# Side-chain substitutions in a minibinder against toxin YoeB

The chosen site on toxin YoeB from Candidatus Collierbacteria mixes exposed aliphatic side chains with acids, bases and free backbone groups. A binder must cover the nonpolar surface while offering partners to the polar groups it shields from water. The structures here are models, and every effect on binding is a computational judgment of the modelled interface, never a measurement.

Target sequence: MFTILPIDPEVIDQAKKHNLSKKFQKCCDLIVTNIVHPSLNVELMKPKQLEIYSFRIDRKYRALFLYQDNKQAIEIVAITVHYH

Starting binder, 92 residues: ESIPEEALFAMSELIEVLAEYARALASGDDEEEAESLKRRIEEIADLIIDLLEGDDPEEFSRIVRVLKKVAERKGIEGPFPEVYQRLKEHLD

Backbone model:
Amino acid sequence: MFTILPIDPEVIDQAKKHNLSKKFQKCCDLIVTNIVHPSLNVELMKPKQLEIYSFRIDRKYRALFLYQDNKQAIEIVAITVHYH
Amino acid sequence: ESIPEEALFAMSELIEVLAEYARALASGDDEEEAESLKRRIEEIADLIIDLLEGDDPEEFSRIVRVLKKVAERKGIEGPFPEVYQRLKEHLD
Repeated sequence: MFTILPIDPEVIDQAKKHNLSKKFQKCCDLIVTNIVHPSLNVELMKPKQLEIYSFRIDRKYRALFLYQDNKQAIEIVAITVHYH
Repeated sequence: ESIPEEALFAMSELIEVLAEYARALASGDDEEEAESLKRRIEEIADLIIDLLEGDDPEEFSRIVRVLKKVAERKGIEGPFPEVYQRLKEHLD
């Protein structure tokens, strides 16, 4: 079970700008219960040394996040377009 | 609206050099090495600015914010405020 650190207002604003608020909240609820749920499609981004991970919001958008030291909490840092 | 891969690779290099700089400052024995690392930090910051030069100041702000969070997560504190200020100066 994972905790999400308080989400920076700038990330919330990014979700609103792209009409993702409902989908983003659904992803956050899912992370709390099962971060390995297949629909989240968690990936380690390149370069791996930064330890930046992402989860899927929809076909176009992903959220970037960092694990905290205890790996039971995450900090969501940005929403970005999924690159093909 | 995606974060450019080149910027992420430059951020990775910047994080490594910031860590080296912090260690050099803590040892205090080699001021020439610390000055050389500071110059490399400024070169990498200029590269990041060049990669983000264009039409989307929101993307630049997003990259700087992500860089700050990654540095904090890795415990790098000392020189990062100076790098952040240099990056902001080029946003106008």

In the starting model, binder helix 1 lies against target Pro47 and Leu50, while helix 3 crosses the strands bearing target Ile52, Leu66 and Val77. Each step modifies the working design, the best so far, and is compared with it.

## 1. S12R+R73L

Once S12R+R73L is introduced, the design is predicted to become a weaker binder. In helix 3, binder Arg73 forms a salt bridge with target Asp69 and a hydrogen bond to the Tyr67 backbone. Leucine can make neither and only grazes that strand. In helix 1, binder Arg12 keeps serine's contacts with target Pro47 and Leu50 and adds Gln49. The lost polar bonds are a plausible cost, though either substitution could be responsible. Neither is kept.

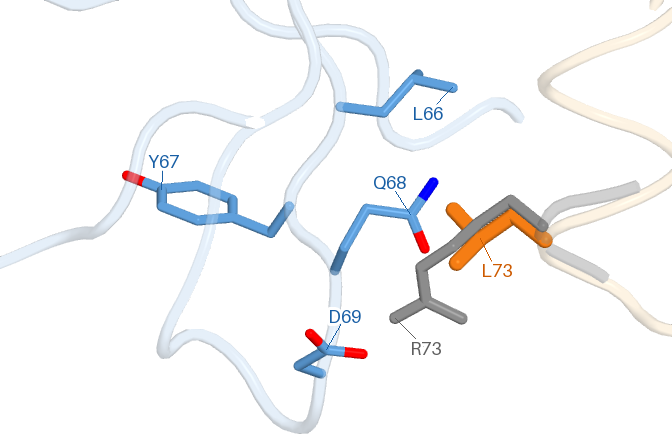
Close-up of R73L with target Leu66, Tyr67, Gln68 and Asp69, showing the old side chain in gray, the new one in orange and target residues in blue. Dashes in these pictures mark polar contacts in a single prediction; the text goes by what most predictions agree on, which may be fewer bonds.

## 2. L8N+R62E

Carrying L8N+R62E, the binder is expected to bind far less readily. No reliable bound arrangement emerges, so the new contacts are unknown. Beforehand, binder Leu8 in helix 1 rests against target Leu50, and binder Arg62 in helix 3 against target Ala78. Making the first polar and reversing the charge of the second could each be disruptive. The pair is discarded.

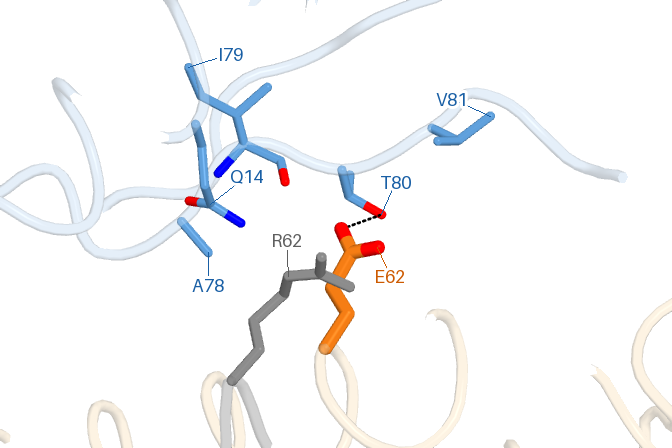
R62E with target Gln14, Ala78, Ile79, Thr80 and Val81.

## 3. R73N+P81N

With R73N+P81N, the binder is predicted to hold the target more firmly. Binder Asn73 gives up arginine's bonds to target Asp69 and Tyr67, instead lying against Leu66 and hydrogen-bonding to Gln68. Binder position 81, in helix 4, has no persistent target contact either way.

Elsewhere, the binder Ile3 backbone bonds to target Tyr83, binder Arg62 meets target Gln14, and binder Arg65 trades target Asp8 for contact with Glu10. The Asp69 salt bridge thus appears dispensable, although credit cannot be divided between the substitutions. Both enter the working design.

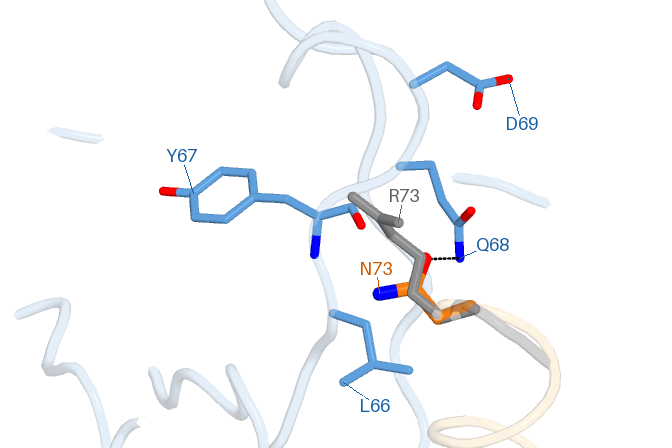
R73N with target Leu66, Tyr67, Gln68 and Asp69.

## 4. F9L+S12D

Once F9L+S12D is introduced, predicted binding weakens. Binder Leu9 only brushes target Pro47, as phenylalanine does, and binder Asp12 retains serine's contacts with target Pro47 and Leu50. Binder Met11, however, loses its contact with Leu50. A carboxylate may be costly to desolvate beside these nonpolar residues, but its effect is not isolated. The working design is unchanged.

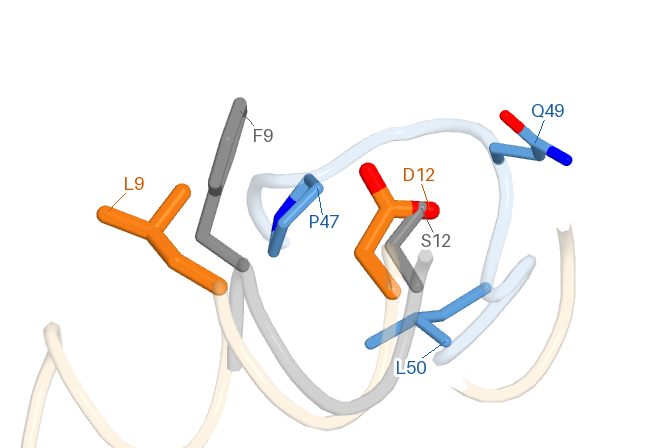
F9L+S12D with target Pro47, Gln49 and Leu50.

## 5. S12G+K74H

Bearing S12G+K74H, the binder is expected to bind more readily. Binder Gly12 has only slight contact with the target surface that serine covers, while nearby binder Glu16 gains a hydrogen bond to target Gln49. In helix 3, binder His74 preserves lysine's bond to the Gln49 backbone and rests against target Glu51, without lysine's salt bridge there or its contact with Leu50. Binder Arg62 leaves target Ala78.

Removing the side chain at position 12 may let helix 1 settle differently, consistent with the poorer arginine and aspartate variants, though all were tested in pairs. Both substitutions are carried forward.

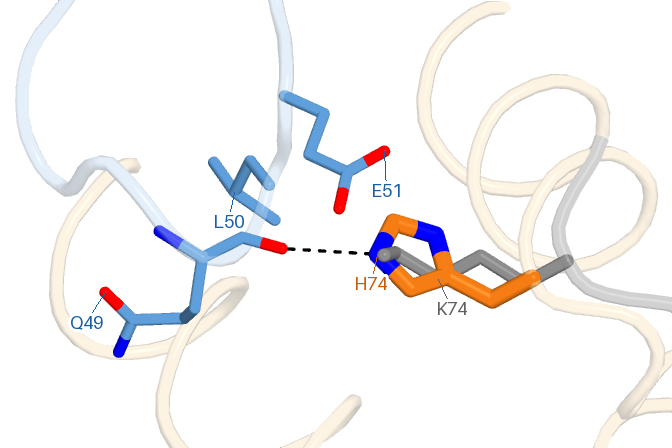
K74H with target Gln49, Leu50 and Glu51.

## 6. E1D+L8Y

With E1D+L8Y, the modelled hold on the target is less firm. By now, binder Glu1 forms a salt bridge with target Lys17, a hydrogen bond to His18, and backbone bonds to Thr80 and Val81. The shorter aspartate keeps only the His18 and Thr80 bonds. Binder Leu8 lies against target Tyr83, whereas tyrosine skims the surface around target Leu50 and Ile52.

Binder Ser2 and Ile3 also lose target Tyr83, suggesting that the N-terminal segment has loosened, and binder Asn73 loses target Leu66. Neither substitution is retained.

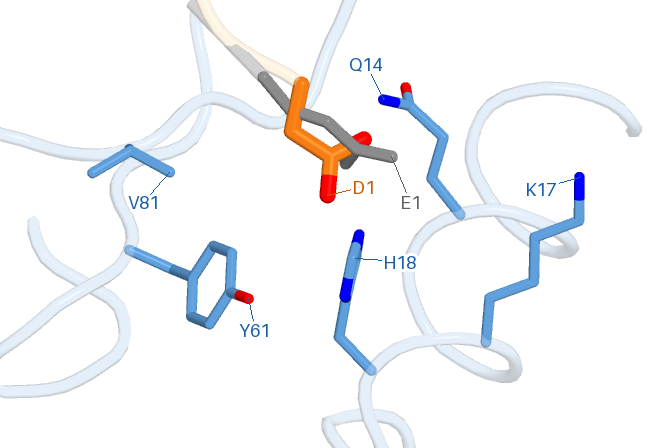
E1D with target Gln14, Lys17, His18, Tyr61 and Val81.

## 7. E1S+H74K

Once E1S+H74K is introduced, the model predicts a weaker binder. Binder Ser1 keeps the backbone bonds to target Thr80 and Val81 but loses glutamate's interactions with Lys17 and His18. Restoring binder Lys74 recovers the salt bridge with target Glu51 and contact with Leu50, while binder Asn73 slips off target Leu66. The recovered salt bridge is apparently insufficient to offset the other changes. Glu1 and His74 stay.

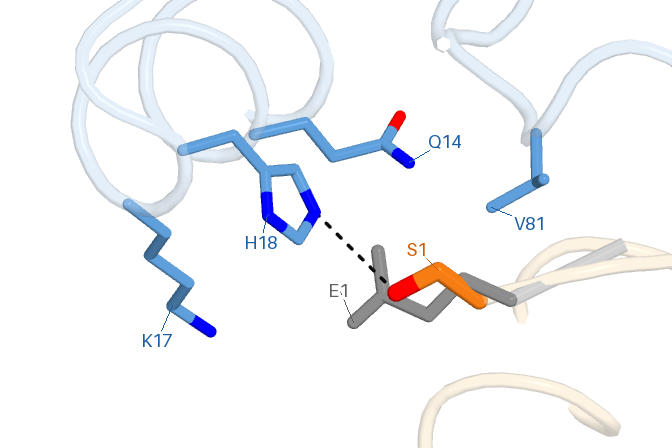
E1S with target Gln14, Lys17, His18 and Val81.

## 8. D29S

Carrying D29S, the binder is expected to bind about as before. Binder position 29 sits in a loop and makes no lasting target contact as aspartate or serine, so its charge probably matters little to the interface. The substitution is not adopted.

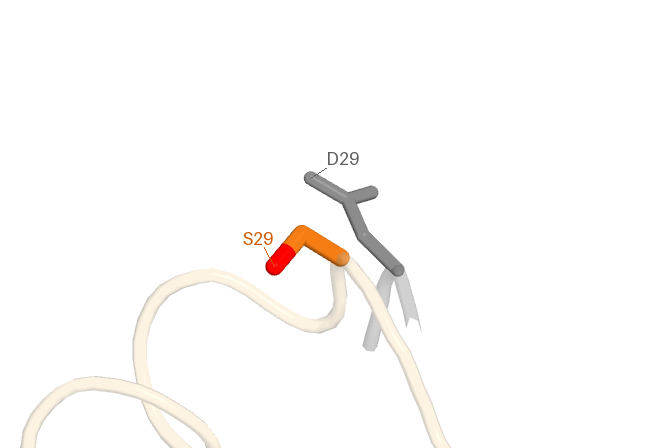
D29S, with no target residue near enough to be drawn.

## 9. N73H

With N73H, the binder is predicted to hold the target more firmly. Binder His73 keeps asparagine's contact with target Leu66 and adds hydrogen bonds to target Glu51 and the Tyr67 backbone. As the only substitution, it can take the credit.

The imidazole ring seems to suit this mixed surface by offering a flat face to the leucine and polar edges to its neighbors. In the earlier models, leucine at this position makes no hydrogen bonds, and arginine does not rest on target Leu66. His73 joins the working design.

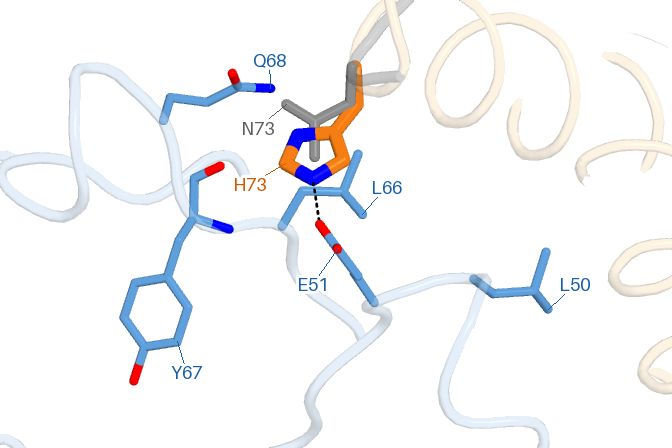
N73H with target Leu50, Glu51, Leu66, Tyr67 and Gln68.

## 10. S2A+M11V

Once S2A+M11V is introduced, predicted binding becomes far weaker. Binder Ala2 still touches target Tyr83, and binder Val11 still touches target Leu50, so the local contacts do not explain so large a drop. Farther off, binder Glu1 loses its backbone bond to target Val81 and binder Val70 loses target Leu66, although binder His74 gains Leu50. A short, β-branched valine in place of flexible methionine might shift helix 1, but the serine change could also contribute. Both are dropped.

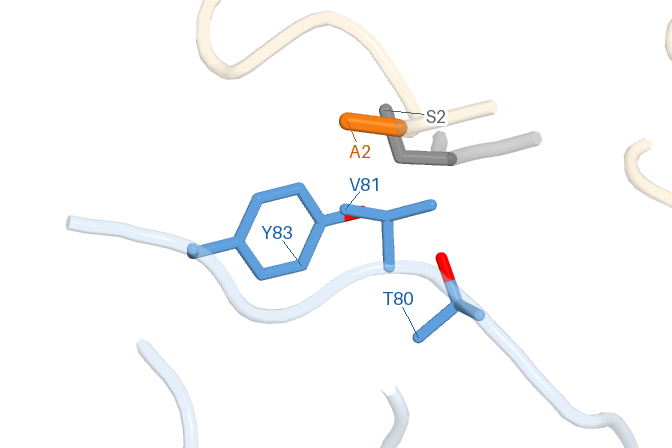
S2A with target Thr80, Val81 and Tyr83.

## 11. F9Q

Bearing F9Q, the binder is expected to bind about as readily as before. Binder Gln9 lies against target Pro47 just as phenylalanine does, suggesting that this contact needs no aromatic ring. That tolerance also makes S12D the likelier, though unproven, liability in step 4. Phe9 remains.

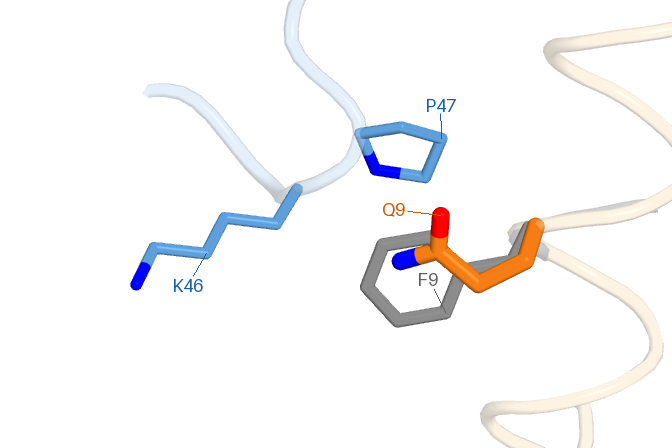
F9Q with target Lys46 and Pro47.

## 12. S36E+G78D

With S36E+G78D, the predicted hold is about as firm. Binder positions 36, in helix 2, and 78, in helix 4, have no persistent target contact before or after. A salt bridge between binder Glu1 and target Lys17 reappears without evident benefit. The added acids are not carried forward.

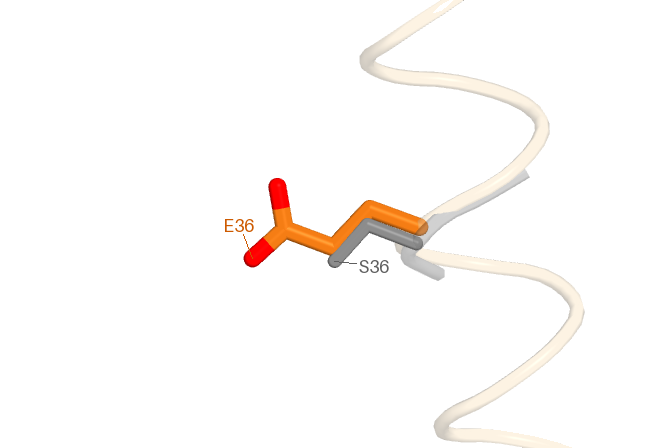
S36E, with no target residue within drawing range.

## 13. P4M+V70A

Once P4M+V70A is introduced, the design is computed to be a weaker binder. In helix 3, binder Val70 nestles against target Ile52 and Leu66, which alanine scarcely reaches. In the N-terminal loop, binder Met4 grazes target Leu64, whereas proline has no lasting contact.

Helix 1 gains contacts with target Lys46 and Leu50, but the backbone bonds from binder Glu1 and Ile3 to target Thr80, Val81 and Tyr83 disappear. Both reduced nonpolar burial and a more flexible N-terminus are plausible causes. The pair is set aside.

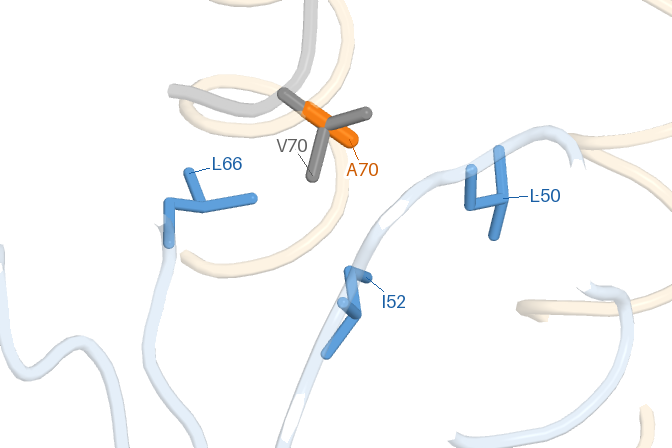
V70A with target Leu50, Ile52 and Leu66.

## 14. E1K+I15V

Carrying E1K+I15V, the binder is expected to bind less readily. Binder Lys1 retains the backbone bond to target Thr80 but loses glutamate's bonds to His18 and Val81, and brings positive charge toward target Lys17. In helix 1, binder position 15 only brushes target Leu50 as either isoleucine or valine. Together with the aspartate and serine variants, this suggests that glutamate's charge and reach both help, though none tests position 1 alone. Neither substitution is kept.

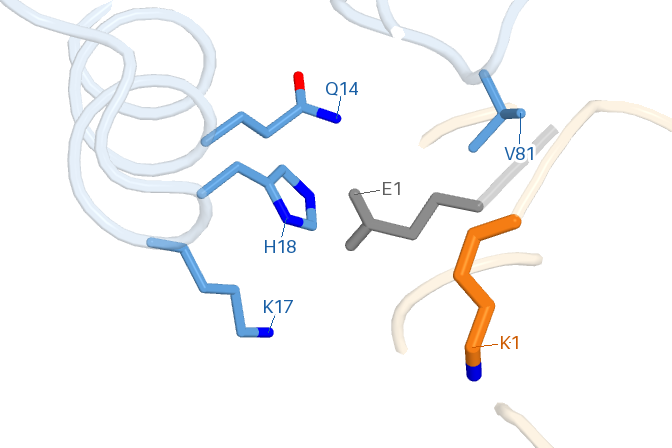
E1K with target Gln14, Lys17, His18 and Val81.

## 15. M11Q+R62F

With M11Q+R62F, the predicted hold is far less firm, and the binder cannot be placed reliably on the target. In the working design, binder Met11 covers target Leu50, while binder Arg62 lies along target Glu10 and Gln14, forming a salt bridge with Glu10 despite the like charge of nearby Lys17. The substitutions put an amide where a nonpolar contact exists and a nonpolar ring where an ion pair exists. Either mismatch could account for the result, and both are discarded.

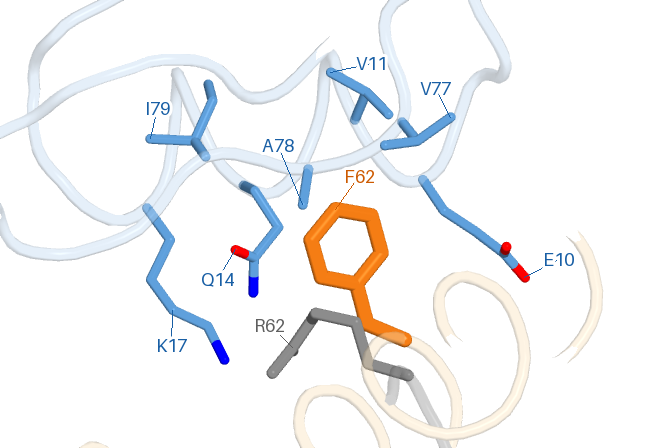
R62F with target Glu10, Val11, Gln14, Lys17, Val77, Ala78 and Ile79.

## 16. R62H+R65Q

Once R62H+R65Q is introduced, the binder is predicted to be weaker. Binder His62 loses the salt bridge with target Glu10 but remains engaged, touching Ala78 and hydrogen-bonding to Gln14 and the Val77 backbone. Binder Gln65 has no stable contact, forfeiting arginine's salt bridges with target Asp8 and Glu10 and its own bond to the Val77 backbone. The new hydrogen bonds probably cannot replace positive charge at this acidic patch. Both arginines stay.

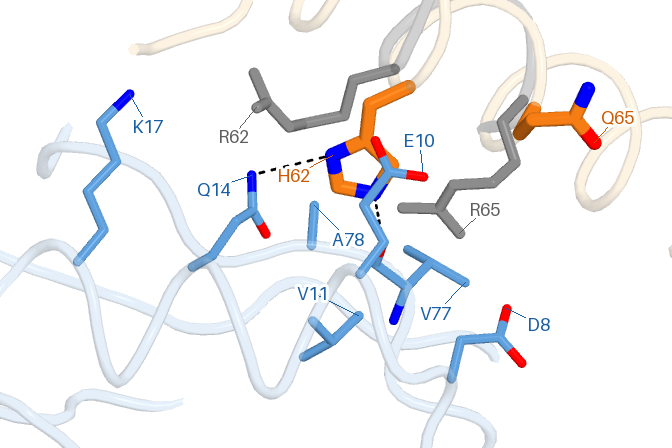
R62H+R65Q with target Asp8, Glu10, Val11, Gln14, Lys17, Val77 and Ala78.

## 17. V70A

Bearing V70A alone, the binder is expected to bind far less readily. Valine's close fit against target Ile52 and Leu66 gives way to faint contact with Leu50 and Leu66, and added contact between binder Lys69 and target Glu75 does not compensate. This isolates the substitution and implies that the two lost methyl groups fill an important nonpolar space. The contacts do not settle why the drop is smaller alongside P4M in step 13. Val70 is retained.

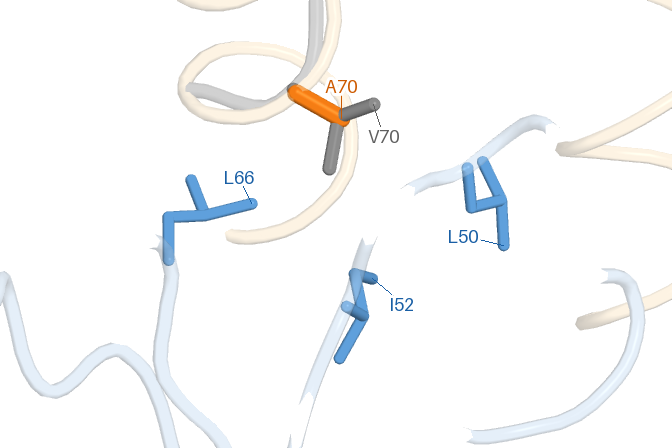
V70A with target Leu50, Ile52 and Leu66.

## What the predictions favor on YoeB

The best design comes from step 9 and differs from the start by S12G+R73H+K74H+P81N. It is predicted to bind far better than the starting design, with a confidently modelled interface.

Final binder: ESIPEEALFAMGELIEVLAEYARALASGDDEEEAESLKRRIEEIADLIIDLLEGDDPEEFSRIVRVLKKVAEHHGIEGPFNEVYQRLKEHLD

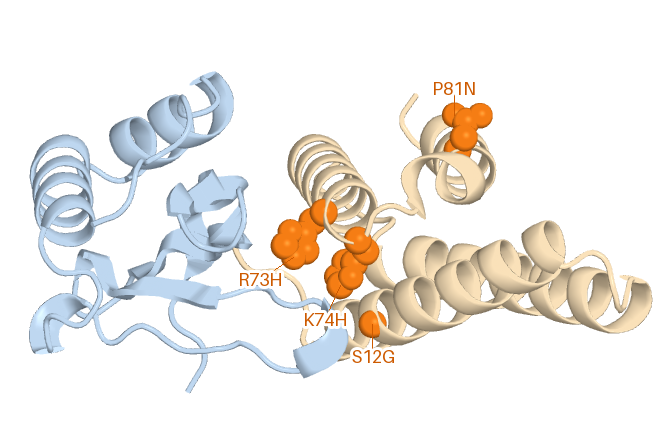
The final complex, with the target in pale blue, the binder in pale orange and side chains that differ from the start as orange spheres.

The predictions favor a nonpolar center with well-placed polar partners around it. The clearest evidence, from single substitutions, concerns binder helix 3: valine at position 70 to cover target Ile52 and Leu66, and histidine at 73 to touch Leu66 while bonding to Glu51 and the Tyr67 backbone.

Paired substitutions support the rest less directly. Binder Arg62 and Arg65 suit target Asp8 and Glu10, and binder His74 engages the backbone of target Gln49 and Leu50. In helix 1, the models favor methionine at 11 against target Leu50, glycine at 12, and leucine at 8 against target Tyr83. At the N-terminus, they favor glutamate at 1 near target His18, with binder backbone bonds to target Thr80, Val81 and Tyr83. Binder positions 9, 29, 36 and 78 appear more tolerant.

The predictions argue against shrinking binder Val70, placing charge at position 12, replacing Glu1, Leu8 or Met11 with the side chains tried, and removing the arginines that face the target's acidic patch.